# Designing a minibinder against ribosome hibernation promoting factor

The target was bacterial ribosome hibernation promoting factor.

Target sequence: MTIRITGRHLDITPALREYVQTRFQRLDRYDLKVGSLQVVLGVEKLRHTAEVVGTVNGKPLQAKTSTREMYASIDELIDRVDAQFRKWKGRLADHKPERVSKSRRRVGTA

Starting binder sequence: SNLRRYRKVKTMRLSAIMTNKMIAFEAAVALGVPVSKMKLIKEEGRELTVRVRGDRYIIVRKGPEKDGHIWVEVYRELN

All complexes were modeled, so structures and binding outcomes alike are predictions rather than measurements.

## Mutant 1

Consider first the binder edits isoleucine 17 to leucine and methionine 18 to phenylalanine. Together they were predicted to help binding greatly.

In this binder loop, Met18 had only grazed target Thr13, whereas Phe18 rested against both Thr13 and Leu10. Binder Leu17 kept isoleucine's contact with target Val43 but lost Leu10, while binder Met22 gained target Leu16 and His48. The aromatic ring probably filled this largely nonpolar patch better, although neither edit was tested alone. This mutant became the baseline.

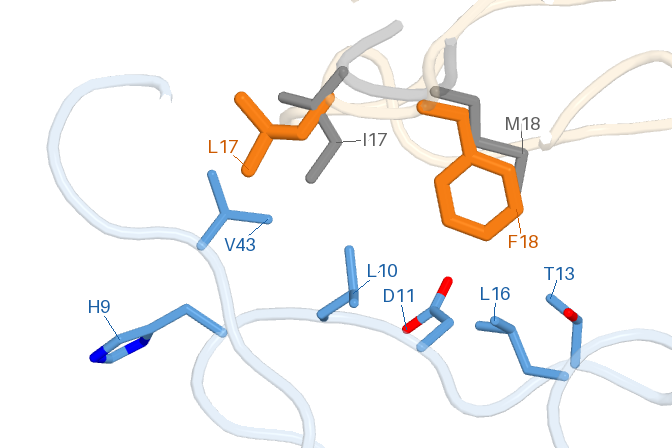
Isoleucine 17 to leucine and methionine 18 to phenylalanine, with old side chains gray, new ones orange, and target residues including Leu10, Thr13 and Val43 blue. The close-ups each come from a single predicted structure, whose polar contacts are dashed; the description keeps to bonds found in a majority of the models.

## Mutant 2

For lysine 21 to histidine with methionine 22 to arginine, the prediction was greatly weakened binding.

In the binder's first helix, Lys21 had lain against target Glu69 and Tyr71, and Met22 among target Leu16, His48, Met70 and Tyr71. No reliable complex emerged, perhaps because arginine brought a charge into mostly hydrophobic surroundings.

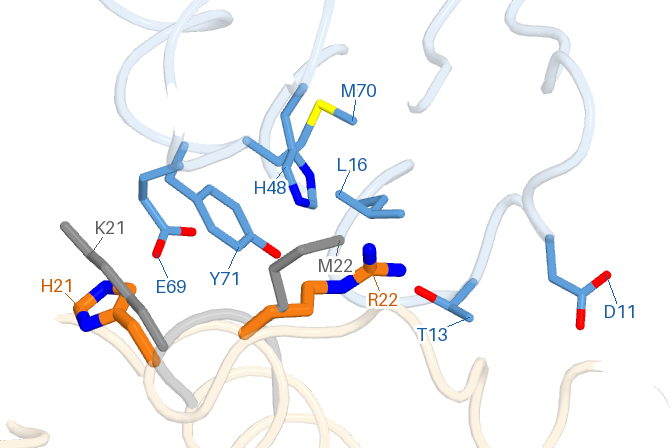
Lysine 21 to histidine and methionine 22 to arginine, overlaid on the baseline pose near target Leu16, Glu69 and Tyr71.

## Mutant 3

With phenylalanine 18 to leucine and phenylalanine 25 to aspartate, the binder was expected to hold much more loosely.

Binder Phe25 had met the rings of target Tyr19 and Tyr71, a setting that probably suited a small carboxylate poorly. The ring facing target Leu10 was also gone, and the binder's placement became uncertain.

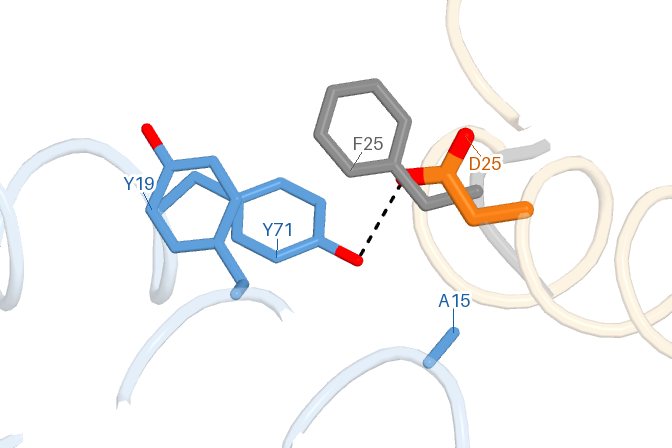
Phenylalanine 25 to aspartate beside target Ala15, Tyr19 and Tyr71.

## Mutant 4

Serine 15 to leucine with lysine 21 to serine gave far worse predicted binding than the baseline.

Binder Ser15 had only brushed target Leu10. The mutant had no dependable pose: leucine may have crowded that edge, or serine may have been too short to replace lysine against target Glu69 and Tyr71.

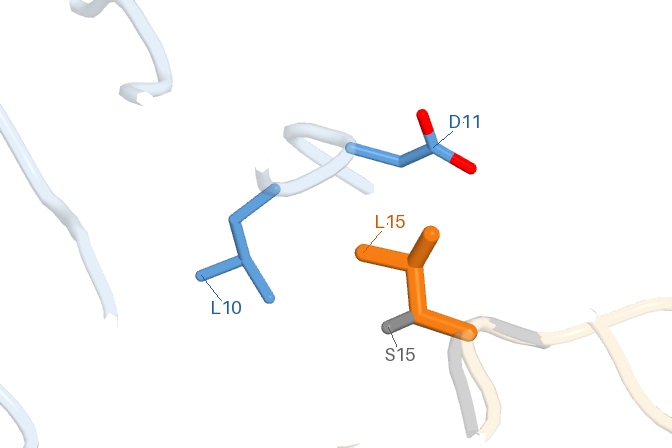
Serine 15 to leucine, overlaid on the baseline pose near target Leu10 and Asp11.

## Mutant 5

Versus the baseline, leucine 17 to isoleucine with methionine 22 to glutamine was predicted to bind far worse.

No convincing complex formed in the model. Because isoleucine had contacted target Val43 in the starting design, suspicion fell mainly on glutamine, which resembles methionine in length but would place a polar amide beside target Leu16 and Met70.

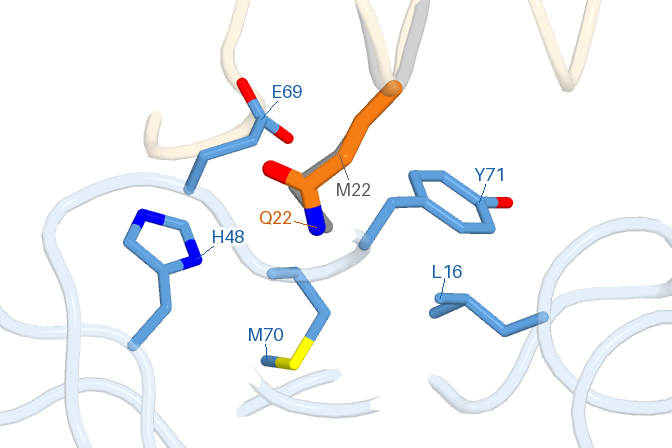
Methionine 22 to glutamine, overlaid on the baseline pose near target Leu16, His48 and Met70.

## Mutant 6

Take next phenylalanine 18 to histidine, threonine 19 to asparagine and histidine 69 to arginine. They hurt predicted binding severely.

Binder Thr19 had hydrogen-bonded to target Glu69, and binder His69 to target Asp11. Disturbing both bonds while offering target Leu10 a more polar ring could explain why the binder found no clear position.

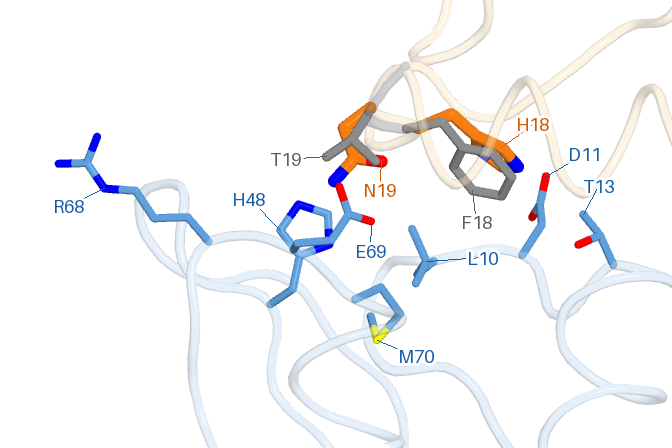
Phenylalanine 18 to histidine and threonine 19 to asparagine, overlaid on the baseline pose near target Leu10 and Glu69.

## Mutant 7

For glutamate 26 to aspartate with glutamate 44 to arginine, the prediction was improved binding.

The shorter Asp26 in the binder's helix retained the hydrogen bond to target Thr13 and the packing against Thr13 and Ala15. Binder position 44, on the second strand, made no lasting target contact before or after. The contacts therefore did not explain the gain. Both edits entered the baseline.

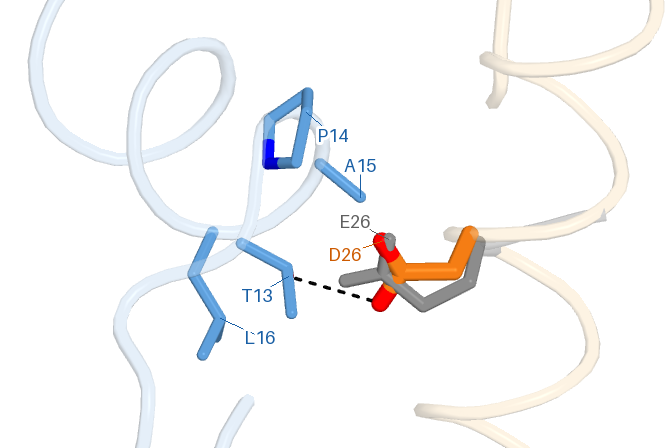
Glutamate 26 to aspartate beside target Thr13 and Ala15.

## Mutant 8

With leucine 17 to threonine and phenylalanine 18 to methionine, much looser binding was expected.

The model could not place this binder reliably. Threonine presumably offered target Val43 less hydrophobic surface, and methionine restored a side chain that had scarcely reached the target in the starting design.

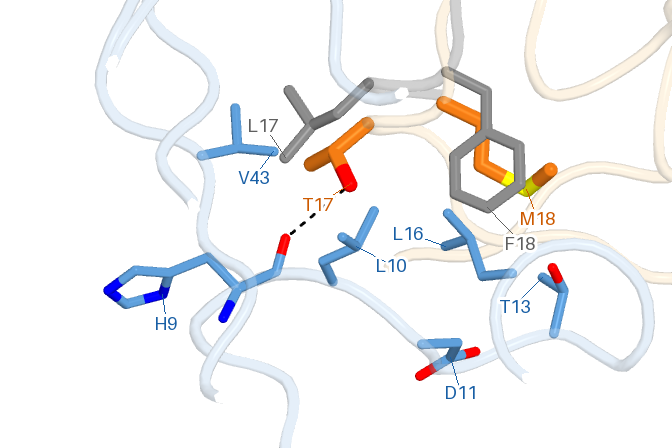
Leucine 17 to threonine and phenylalanine 18 to methionine beside target Leu10, Thr13 and Val43.

## Mutant 9

Lysine 21 to asparagine with histidine 69 to tyrosine came out far worse in predicted binding.

Asparagine lacked lysine's reach and positive charge beside target Glu69, and tyrosine may have disrupted the hydrogen bond to target Asp11. Without a trustworthy pose, both explanations remained tentative.

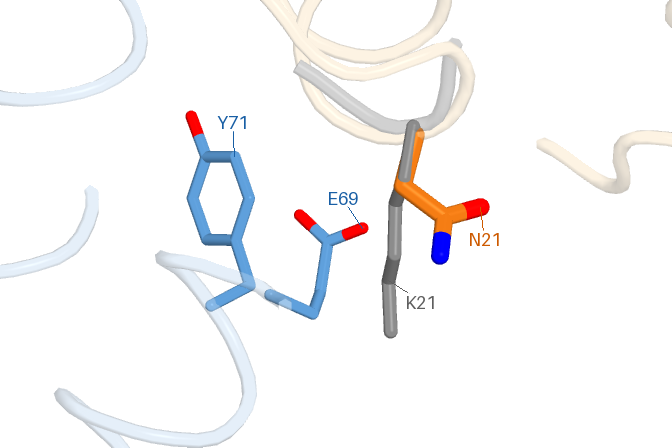
Lysine 21 to asparagine, overlaid on the baseline pose near target Glu69 and Tyr71.

## Mutant 10

Against the baseline, leucine 14 to glutamate with phenylalanine 18 to serine was computed to bind far worse.

Binder Leu14, on the first strand, had hardly touched target Thr13. Removing the ring from target Leu10 and Thr13 seemed the likelier reason that no clear complex emerged, though glutamate might also have unsettled the strand.

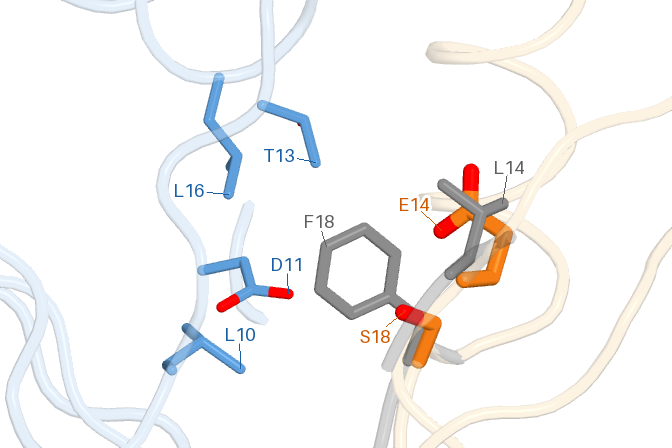
Leucine 14 to glutamate and phenylalanine 18 to serine, overlaid on the baseline pose near target Leu10 and Thr13.

## Mutant 11

Consider phenylalanine 18 to aspartate with phenylalanine 25 to threonine. The pair badly hurt predicted binding.

Small polar groups replaced the rings that had covered target Leu10, Tyr19 and Tyr71, and the pose became uncertain. Lost hydrophobic packing was a plausible cause, possibly compounded by repulsion between binder Asp18 and target Asp11.

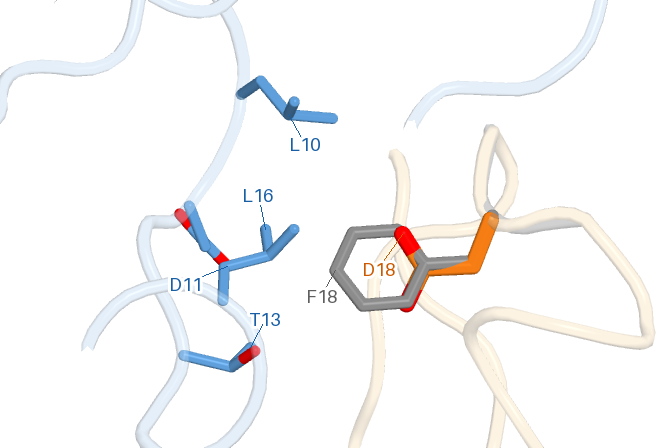
Phenylalanine 18 to aspartate, overlaid on the baseline pose near target Leu10, Asp11 and Thr13.

## Mutant 12

For lysine 21 to isoleucine, phenylalanine 25 to tryptophan and valine 35 to methionine, the prediction was sharply weakened binding.

Binder Lys21 and Phe25 had shared target Tyr71, while binder Val35 had just skimmed target Tyr19. No credible pose was found. Branched isoleucine or bulkier tryptophan may have fitted poorly around that shared tyrosine, despite being hydrophobic.

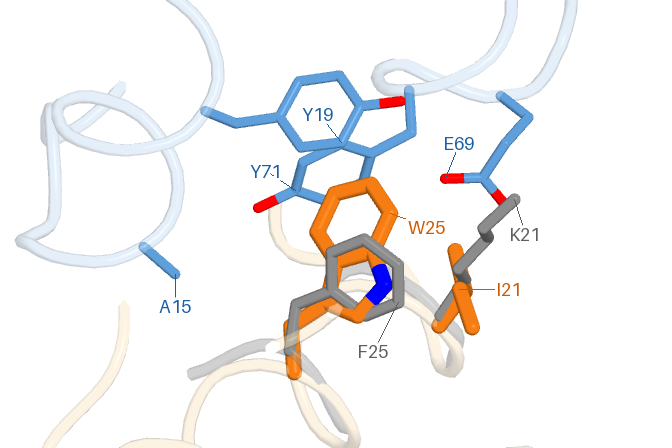
Lysine 21 to isoleucine and phenylalanine 25 to tryptophan, overlaid on the baseline pose near target Tyr19, Glu69 and Tyr71.

## Mutant 13

With aspartate 26 to glutamate, methionine 38 to alanine and histidine 69 to tryptophan, tighter binding was expected.

The restored binder Glu26 kept the bond to target Thr13 and added hydrogen bonds to the backbone of Ala15 and Leu16. These residues lie at the start of a target helix, where exposed amide groups suit a carboxylate. Binder Trp69 packed against target Asp11 in place of histidine's hydrogen bond, and binder position 38 still made no steady contact.

Elsewhere, binder Val35 settled against target Ala15 and Tyr19, while binder Phe25 lost that tyrosine. No single edit could be credited, and all three entered the baseline.

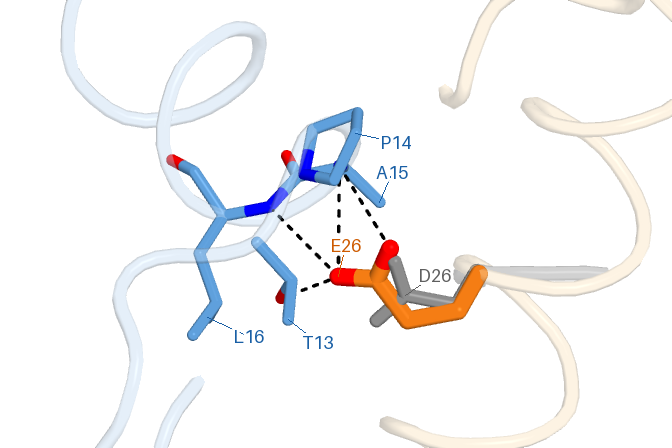
Aspartate 26 to glutamate beside target Thr13, Ala15 and Leu16.

## Mutant 14

Threonine 19 to asparagine with tryptophan 69 to histidine gave worse predicted binding than the baseline.

Binder Asn19 lost threonine's hydrogen bond and only brushed target Glu69 and His48, and binder Met22 also lost its packing on that histidine. Binder His69 traded packing for a hydrogen bond to target Asp11. The losses apparently outweighed several gains: a salt bridge from binder Lys21 to target Glu69, and contacts from binder Leu17 and Phe18 to target Leu10 and Leu16, respectively.

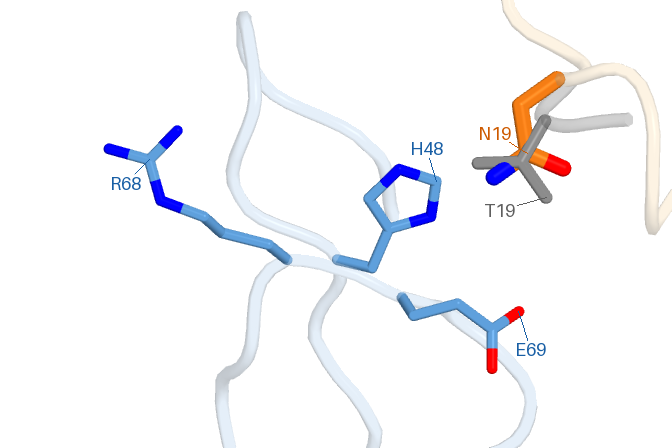
Threonine 19 to asparagine beside target His48, Arg68 and Glu69.

## Mutant 15

Versus the baseline, glutamate 26 to phenylalanine with valine 35 to lysine was predicted to bind far worse.

The binder adopted a different pose, with its Phe26 against target Thr55, Lys59 and Pro60. Binder Lys35 had no steady partner, whereas valine had touched target Ala15 and Tyr19 and made a backbone hydrogen bond to Glu18. Losing the carboxylate's hydrogen bonds probably contributed to the move.

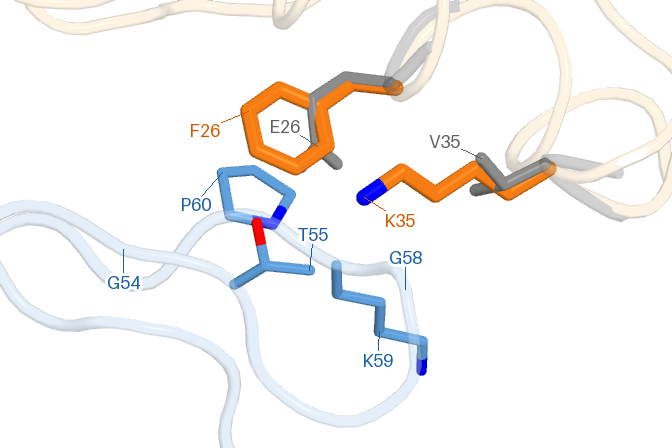
Glutamate 26 to phenylalanine and valine 35 to lysine, with the old binder overlaid on the new pose near target Thr55, Lys59 and Pro60.

## Mutant 16

Take leucine 17 to valine with glutamate 26 to threonine. These edits greatly hurt predicted binding.

Binder Val17 still met target Val43 and added a backbone hydrogen bond to His48. Binder Thr26, however, merely rested on target Thr13 with none of glutamate's hydrogen bonds, and binder Met22 lost target Leu16. The missing carboxylate seemed the likelier cause.

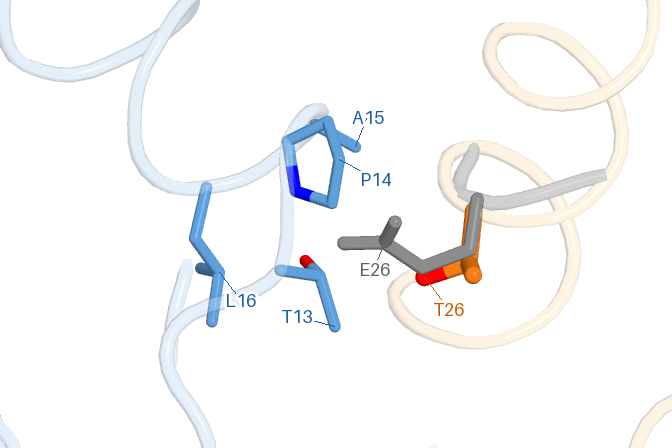
Glutamate 26 to threonine beside target Thr13, Ala15 and Leu16.

## Mutant 17

For phenylalanine 18 to asparagine, phenylalanine 25 to serine and glutamate 26 to serine, the prediction was much weaker binding.

The edits removed the rings facing target Leu10 and Tyr71 together with the acid at target Thr13. The small polar replacements probably could not span those gaps, and no reliable complex was obtained.

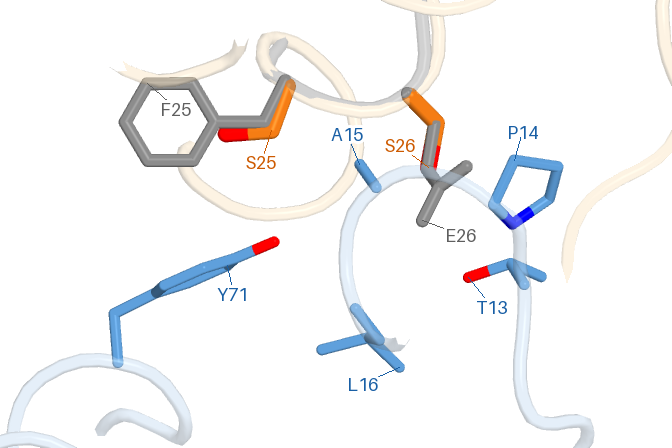
Phenylalanine 25 to serine and glutamate 26 to serine, overlaid on the baseline pose near target Thr13, Ala15 and Tyr71.

## What the target wants from a binder

Mutant 13 was the best design, with far better predicted binding than the start. It carried Leu17, Phe18, Ala38, Arg44 and Trp69, with position 26 returned to glutamate.

Final binder sequence: SNLRRYRKVKTMRLSALFTNKMIAFEAAVALGVPVSKAKLIKERGRELTVRVRGDRYIIVRKGPEKDGWIWVEVYRELN

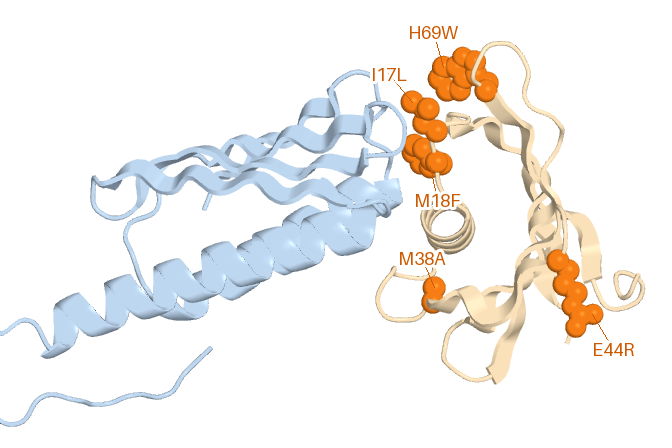
The final complex, with the target pale blue, the binder pale orange, and side chains that differ from the start as orange spheres.

The predictions favored a hydrophobic center on the binder: Leu17 against target Val43, Phe18 against target Leu10 and Thr13, Met22 among target Leu16, His48, Met70 and Tyr71, and Phe25 against target Tyr71. At the edges, binder Val29 and Val35 lay along the target helix around Ala15, and binder Trp69 covered target Asp11.

They also favored specific polar residues on the binder: an acid at position 26 to hydrogen-bond with target Thr13, Thr19 to bond with target Glu69, and the long Lys21 across target Glu69 and Tyr71.

Because every mutant combined edits, these preferences remain inferences. The predictions argued against replacing binder Phe18 or Lys21, putting polar residues at positions 22 or 25, enlarging Phe25, or removing the acid at position 26.